User: The target is a DUF2577 domain-containing protein: MAENKATTLEQLRALAERGKLDTLNRVDQLLESIIPLLEGAQHSGTTVTLPAENWSGRAQTVKDNILLADEKYWYIVCADADCFMAVSETGVKADNITVNGQVTFHCEVTPTENLTIYILRLEVEQNNE

The starting minibinder is: SPRALIRRIIREQYPDATAEEFREIIAALRAVIMKHPEDKPLFAIVSLTIEIVTEELEELERQ

Modelled complex:
């Protein structure tokens, strides 16, 4: 928790500079524009599991209390590193969060293994309401 | 939305990118998340960025 955002940015810049040496200067510029989303926003995260047995009609809904249907929250949903390929191959995607406490996932092909998904919540605006 | 914001950044920074350049960018972004999968917020943002660059590549190839 004591890690500062500047240290994380230095690690990301080092990785982008290596990519620049091997491929393109472009990745460094892109990452430096995108990383401030993390630095400028309060964020929270949760990991949810999509059990293989819970798919019905190519859909399943999971619950987590950090999922709030409020315009000030932006959500980024990605597969855990260990199931990245399985999620990609099955086309699993999250719907927009429109009901407090839950999110529905859809798939193109019903997964045969449990999937682990990380959900990042960003608070990107400050409201005085 | 994070999608709209990231797409705008991509289009502003790469207005004349070729399909091959986008493929190279995608490969480099994948290398980033493979190196540090434990940093979940970073992994999430870079994964979304890969998805959006892929969409831009697909749109470009349709032309």
């Amino acid at each position: 928790m004591a890690e500062n955002k500047a240290t994380t940015l230095e690690q990301l810049r080092a990785l982008a500079e290596r990519g620049k040496l091997d491929t393109l200067n472009r990745v460094d510029q892109l990452l430096e524009s995108i990383i401030p989303l993390l630095e400028g926003a309060q964020h929270s995260g949760t990991t949810v599991t999509l059990p293989a047995e819970n798919w019905s009609g190519r859909a399943q809904t999971v619950k987590d209390n950090i999922l709030l249907a409020d315009e000030k929250y932006w959500y980024i949903v990605c597969a855990d590193a260990d199931c990245f390929m399985a999620v990609s191959e099955t086309g699993v995607k999250a719907d927009n969060i429109t009901v407090n406490g839950q999110v529905t996932f859809h798939c193109e092909v019903t997964p045969t293994e449990n999937l682990t998904i990380y959900i990042l919540r960003l608070e990107v605006e400050q409201n005085n309401e | 939305s994070p999608r709209a914001l990231i797409r705008r950044i991509i289009r502003e920074q790469y207005p004349d990118a070729t399909a091959e350049e986008f493929r190279e960018i995608i490969a480099a972004l994948r290398a980033v998340i493979m190196k540090h999968p434990e940093d979940k917020p970073l992994f999430a943002i870079v994964s979304l960025t890969i998805e959006i660059v892929t969409e831009e590549l697909e749109e470009l190839e349709r032309q």

The structures and binding effects discussed here, however plausible, are computed rather than measured.

Explain what I25Y+P41Q does to binding. Binder Ile25 rests on target Val27, and binder Pro41 on target Leu38, His43 and Leu120.

Reply: It is predicted to impair binding. Tyr25, in the binder's second helix, reaches target Thr23, Arg26 and Val27 and hydrogen-bonds to Arg26. Gln41, in its third helix, hydrogen-bonds to target His43 but loses Leu38. The new bonds may not repay the lost nonpolar packing, though either change could be responsible. The starting design remains the reference for comparison.

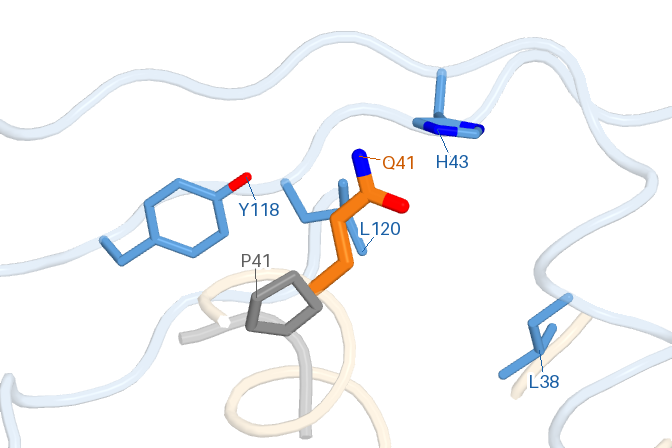
P41Q, with the old side chain gray, the new one orange, and target Leu38, His43, Tyr118 and Leu120 blue. In every panel, a dashed line is a polar contact in that particular model; a bond that most other predictions lack is treated as absent in the text.

User: I'm thinking about K40Y+I45A. Binder Lys40 forms a salt bridge with target Asp80 and touches Tyr118; binder Ile45 meets target Ile34, Leu37, Leu38 and Ile76. Worth it?

Reply: Probably not; binding is predicted to fall sharply. No reliable bound structure emerges, but removing a salt bridge and most of a hydrophobic side chain plausibly undermines the third helix's hold.

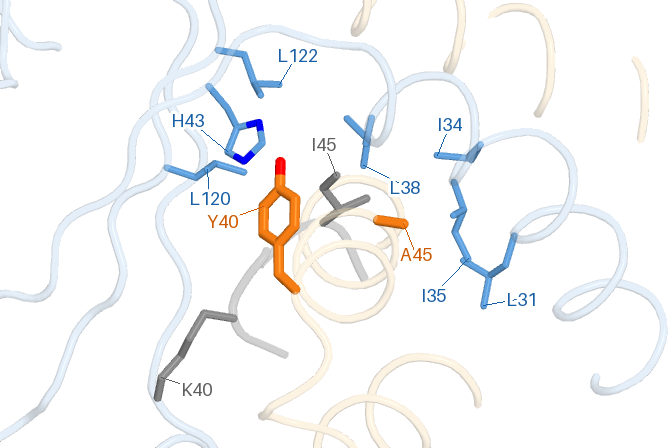
I45A and K40Y, with target residues including Ile34, Leu38, His43 and Leu120.

User: Is Y14F likely to strengthen binding? Tyr14, in a binder loop, lies against target Arg26 and Leu30 and hydrogen-bonds to the Arg26 backbone.

Reply: No, it is predicted to be about neutral. Phe14 loses the hydrogen bond and keeps the packing, suggesting that the hydroxyl adds little.

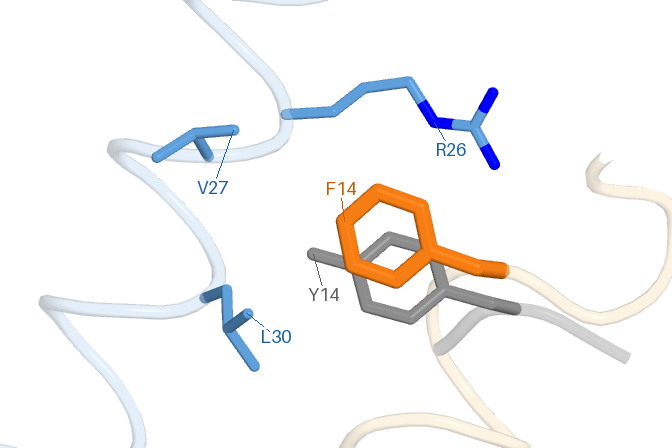
Y14F beside target Arg26, Val27 and Leu30.

User: Explain what E24Q+I45S does. Binder Glu24 grazes target Thr23, while binder Ile45 occupies the hydrophobic patch around target Ile34 and Leu38.

Reply: It impairs predicted binding. The model cannot place this variant with confidence, but a small, polar serine probably covers that patch poorly. A cost from E24Q cannot be excluded.

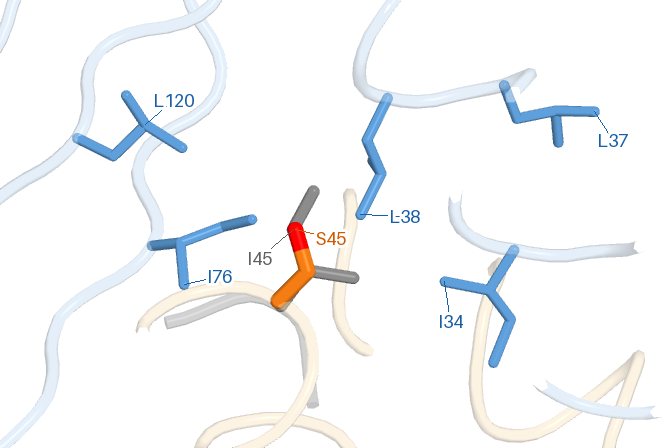
I45S among target Ile34, Leu37, Leu38, Ile76 and Leu120.

User: Is K35W+A44I worth making? Binder Lys35 has no consistent target contact, and binder Ala44 sits against target Tyr118 and Leu120.

Reply: Probably not; weaker binding is expected, with no dependable bound arrangement. Isoleucine may be too bulky where the helix meets the target's strands, although its effect is not separated from the tryptophan's.

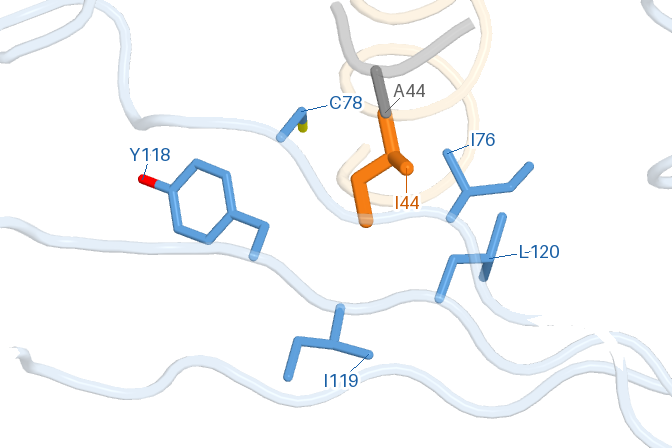
A44I with target Ile76, Cys78, Tyr118, Ile119 and Leu120.

User: Is K35Q, at that same unengaged binder lysine, likely to strengthen binding?

Reply: No, the prediction is roughly neutral. Gln35 finds no lasting partner either, which probably explains the indifference. Binder Leu5 loses contact with target Trp74 at no evident cost.

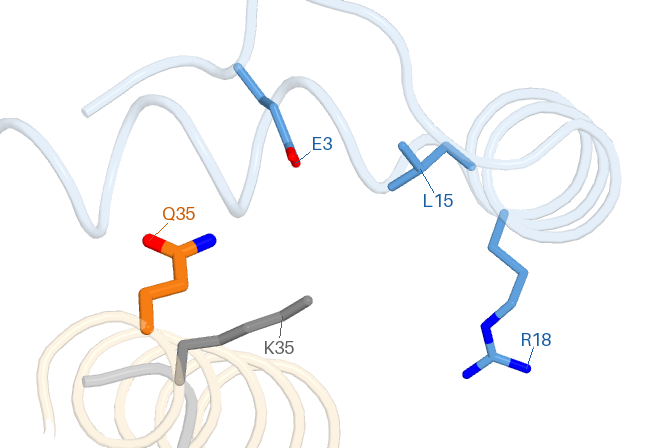
K35Q, shown with target Glu3, Leu15 and Arg18.

User: Explain what Q13Y+I25Y+I45V+L48V does. Binder Gln13 hydrogen-bonds to target Ser33 and the Leu30 backbone. Binder Ile25, Ile45 and Leu48 touch target Val27, the Ile34 patch and Ile76, respectively.

Reply: It is computed to impair binding. Both tyrosines gain packing and form hydrogen bonds, and Val48 retains target Ile76, but Val45 keeps only target Leu38. Binder Ile9 leaves target Ser33, and binder Glu21 loses its salt bridge to target Arg26. Thinner coverage of the hydrophobic patch is one possible cause among several.

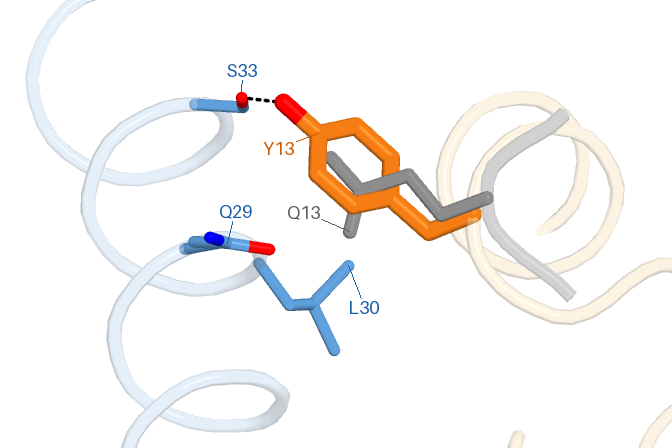
Q13Y beside target Gln29, Leu30 and Ser33.

User: I'm considering F43Y+I45L. Binder Phe43 lies on target Cys78 and Ala81, and binder Ile45 on target Ile34, Leu37, Leu38 and Ile76. Worth it?

Reply: Probably, yes. A gain in binding is predicted, and this variant becomes the reference. Tyr43 keeps the same partners, Leu45 touches just target Ile34 and Leu38, and binder Glu21 loses its salt bridge. These contacts do not explain the gain, and neither change can be credited alone.

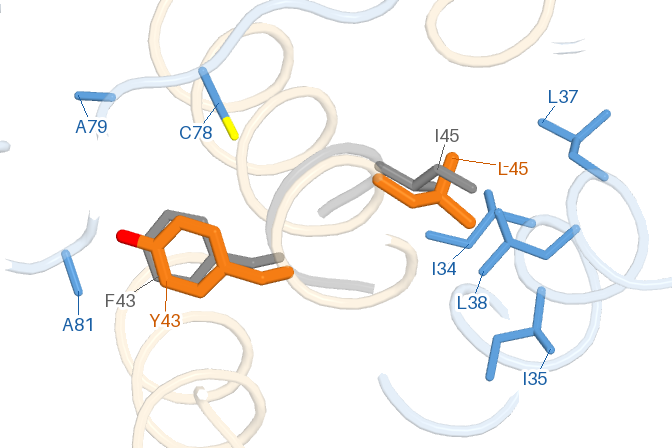
I45L and F43Y, with target residues including Ile34, Leu38, Cys78 and Ala81.

User: Is Y14F+E58R likely to strengthen binding? Binder Tyr14 now hydrogen-bonds to the backbone of target Arg26 and Val27, besides touching Arg26 and Leu30. Binder Glu58 has no regular partner.

Reply: No, little difference is expected. Phe14 preserves the ring's packing, so the hydrogen bonds again seem dispensable, and Arg58 stays unengaged.

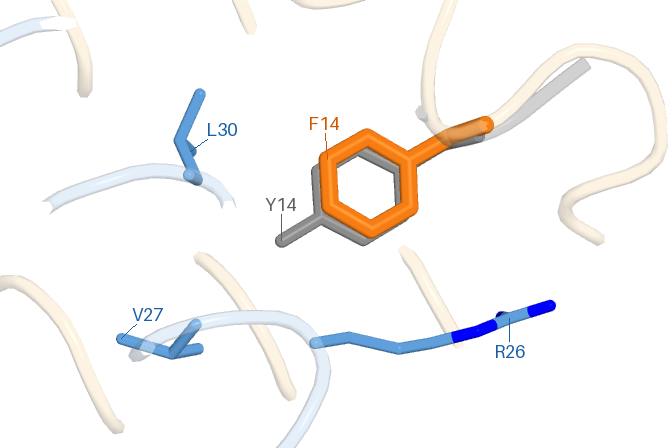
Y14F with target Arg26, Val27 and Leu30.

User: Explain what Q13L+A17N does. Gln13, in the binder's first helix, touches target Gln29 and hydrogen-bonds to Ser33 and the Leu30 backbone. Ala17, in the following loop, makes no stable contact.

Reply: It enhances predicted binding and becomes the reference. Leu13 lies against target Gln29 and Leu30, while Asn17 hydrogen-bonds to target Arg26. That arginine also regains binder Glu21's salt bridge and meets binder Ile25, though binder Leu29 loses target Leu31. Nonpolar packing at position 13, fuller engagement of the arginine, or both may account for the gain.

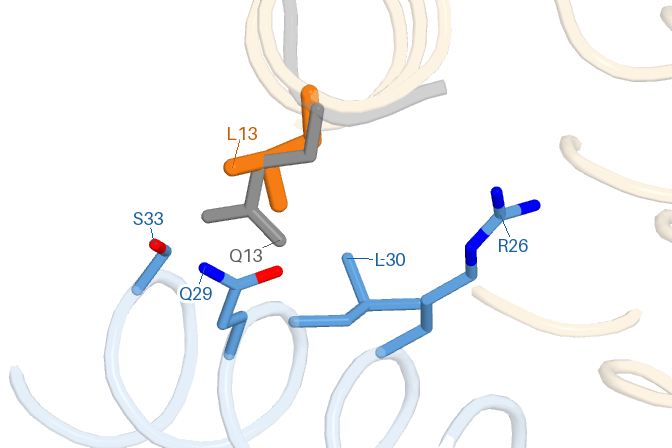
Q13L with target Arg26, Gln29, Leu30 and Ser33.

User: Would I10M+L45K be worth it? Binder Ile10 only brushes target Leu30, and binder Leu45 rests on target Ile34 and Leu38.

Reply: Probably not; a large drop in binding is predicted. Met10 remains marginal. Lys45 touches target Leu38 and Leu120 but loses Ile34, and binder Pro41 slips off target Leu38. An unpaired charge in a hydrophobic patch is the likeliest cause.

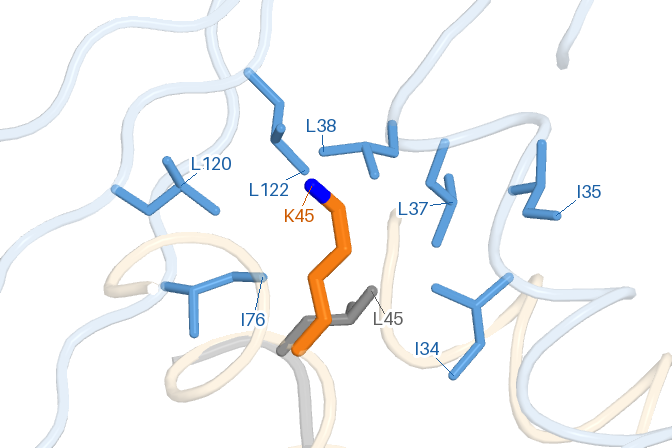
L45K among target residues including Ile34, Leu38, Ile76 and Leu120.

User: Is S1G likely to strengthen binding? Binder Ser1 scarcely reaches target Trp74.

Reply: No, it is modelled as about neutral. Gly1 is equally peripheral, so this terminal side chain probably contributes little.

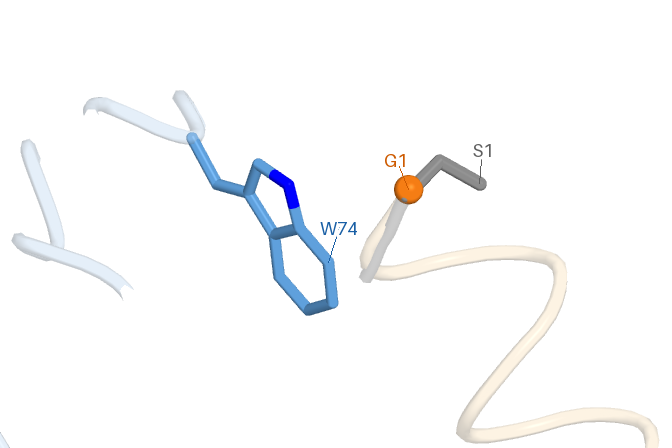
S1G near target Trp74.

User: Explain what I25L does. Binder Ile25 currently contacts target Arg26 and Val27.

Reply: It is predicted to enhance binding, so Leu25 joins the reference. Its partners are unchanged and offer no explanation. Moving the side-chain branch away from the backbone may improve the fit or favor the helix.

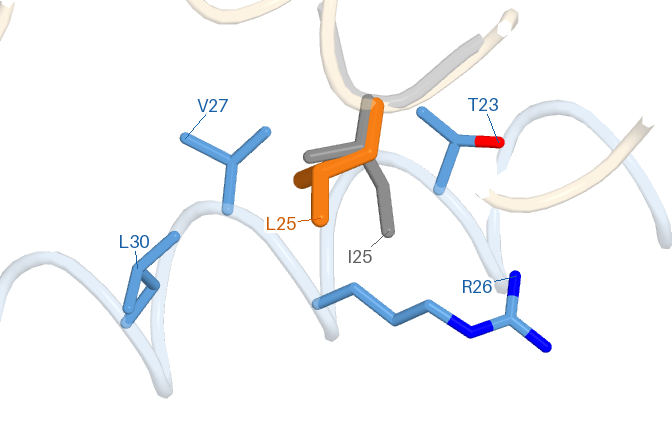
I25L with target Thr23, Arg26, Val27 and Leu30.

User: I'm thinking about L13Q+L25I. Binder Leu13 touches target Gln29 and Leu30, and binder Leu25 touches target Arg26 and Val27. Worth it?

Reply: Probably not; binding is expected to fall. Gln13 recovers its hydrogen bonds to target Ser33 and the Leu30 backbone, while Ile25 holds only target Val27. Undoing I25L could explain the loss by itself; the restored bonds apparently fail to compensate.

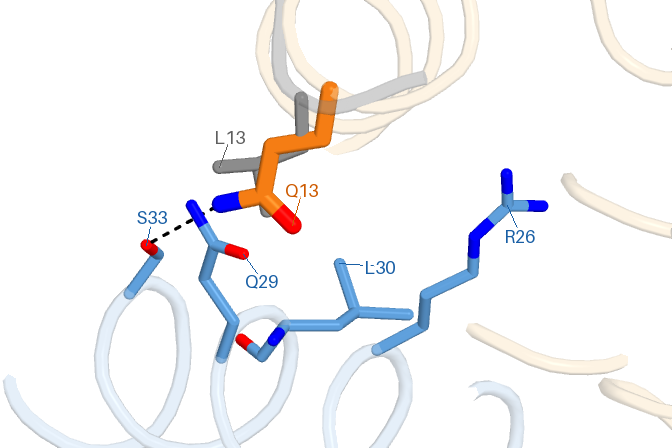
L13Q beside target Arg26, Gln29, Leu30 and Ser33.

User: Is S1G+L5A+Y14F+P37K likely to strengthen binding? Binder Ser1 and Pro37 skim target Trp74 and Ala81, respectively. Binder Leu5 contacts target Leu37 and Trp74, and binder Tyr14 contacts target Leu30 and Arg26, bonding to the latter's backbone.

Reply: Yes, the prediction favors it, and it becomes the reference. Gly1 stays peripheral, Ala5 keeps target Trp74, Phe14 keeps its packing without the bond, and Lys37 settles against target Ala81. Binder Ile9 and Ala44 gain target Ile34 and Cys78, respectively. Since S1G and Y14F look neutral alone, L5A or P37K may let the binder seat more closely, but neither is isolated.

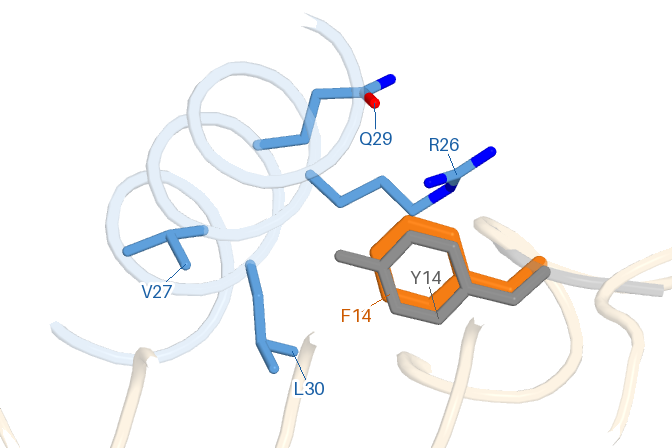
Y14F with target Arg26, Val27, Gln29 and Leu30.

User: Explain what L13Y+E21R does. Binder Leu13 meets target Gln29 and Leu30, while binder Glu21 lies against target Arg26 in a salt bridge.

Reply: It severely impairs predicted binding. Tyr13 keeps its neighbors and adds hydrogen bonds. Arg21 pairs with target Asp22 and bonds to Thr23 and the Gly19 backbone, but puts positive charge beside Arg26. That target arginine gains a salt bridge with binder Asp16 while losing binder Asn17 and Leu25. Charge repulsion plausibly contributes, as may tyrosine's bulk.

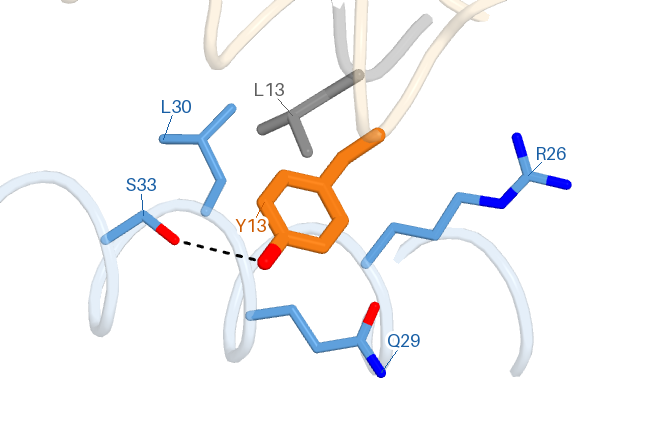
L13Y with target Arg26, Gln29, Leu30 and Ser33.

User: Is T49M worth making? Thr49, in the binder's third helix, sits against target Leu30 and Ile34.

Reply: Probably not; binding is predicted to fall steeply. Met49 touches the same residues, while binder Ile6 gains target Ile34 and binder Ala44 loses target Cys78. The longer side chain may overfill a tight space and shift the helix.

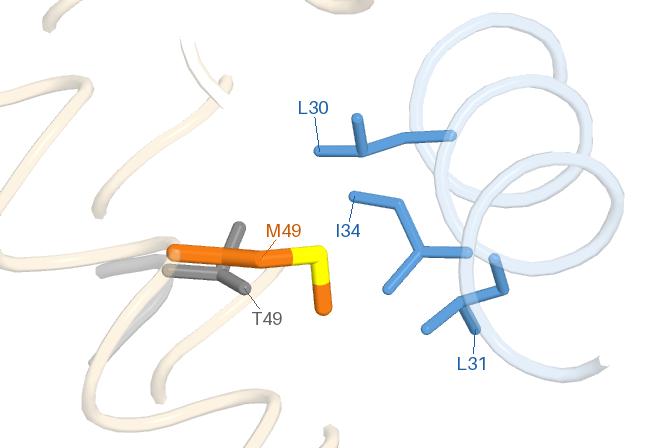
T49M against target Leu30, Leu31 and Ile34.

User: Is L29Y likely to strengthen binding? Leu29, in the binder's second helix, contacts target Val27 and Leu30.

Reply: No, it is expected to weaken it. Tyr29 keeps those contacts and hydrogen-bonds to the backbone of target Val27 and Leu31. Accommodating a larger ring and stripping water from its hydroxyl may cost more than the bonds return.

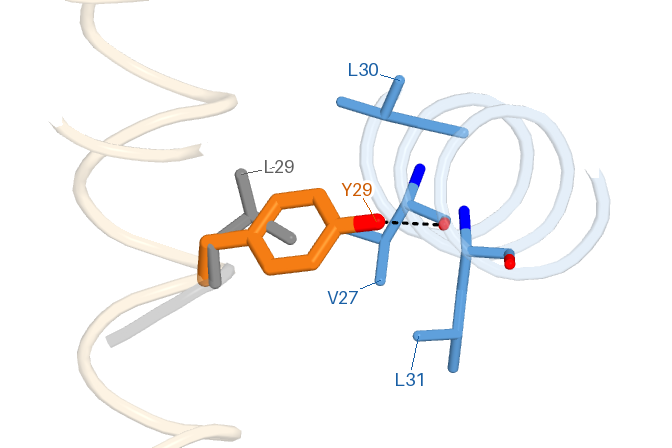
L29Y beside target Val27, Leu30 and Leu31.

User: Explain what L13W+L29F+Y43M+V53W does. Binder Leu13 touches target Gln29 and Leu30, binder Leu29 target Val27 and Leu30, and binder Tyr43 target Cys78 and Ala81. Binder Val53 just grazes target Leu30.

Reply: It greatly impairs modelled binding. Trp13 loses target Leu30 and bonds to Ser33, Phe29 keeps its partners, Met43 adds target Asp80 and Tyr118, and Trp53 presses on target Leu30. Large rings may crowd this target helix, though no single change can be blamed.

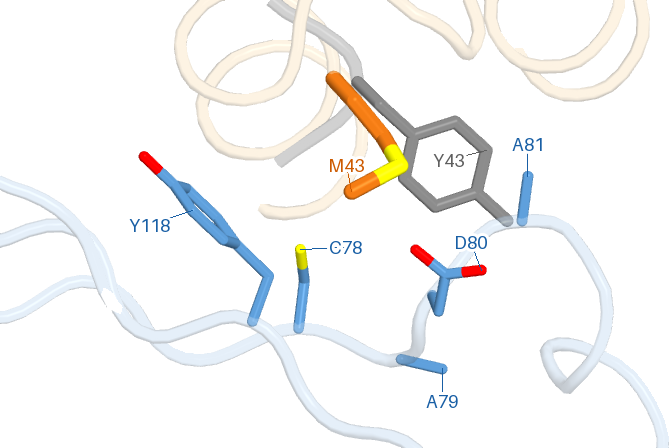
Y43M with target Cys78, Ala79, Asp80, Ala81 and Tyr118.

User: Which design comes out best overall?

Reply: The reference carrying S1G+L5A+Q13L+Y14F+A17N+I25L+P37K+F43Y+I45L is predicted to bind far better than the start, with a confidently modelled interface. Its sequence is: GPRAAIRRIIRELFPDNTAEEFRELIAALRAVIMKHKEDKPLYALVSLTIEIVTEELEELERQ

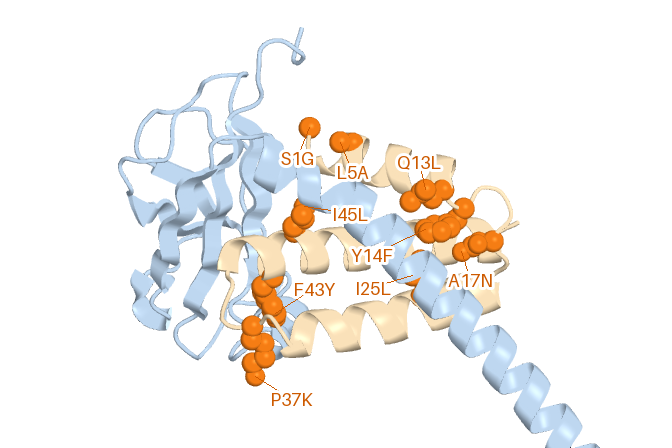
The whole final complex, with the target pale blue, the binder pale orange and side chains that differ from the start as orange spheres.

User: What does this target want from a binder?

Reply: The predictions favor closely fitted nonpolar packing over extra hydrogen bonds. On the binder's third helix, that means leucine at 45 against target Ile34 and compact threonine at 49 against target Leu30 and Ile34. Binder Pro41, an aromatic residue at 43, small Ala44 and Leu48 cover the target's strands, while binder Lys40 pairs with target Asp80.

Along the target's helix, they favor leucines at binder positions 13, 25 and 29 and a ring at 14, with binder Asn17 and acidic Glu21 engaging target Arg26. Binder positions 1, 35 and 58 appear to matter little.

They disfavor small, polar or charged residues at 45, methionine at 49 and tyrosine at 29. Aromatics at 13 or 25, bulk at 44 and positive charge at 21 also look unfavorable, although these lessons, like those at 45, rest on variants with several changes.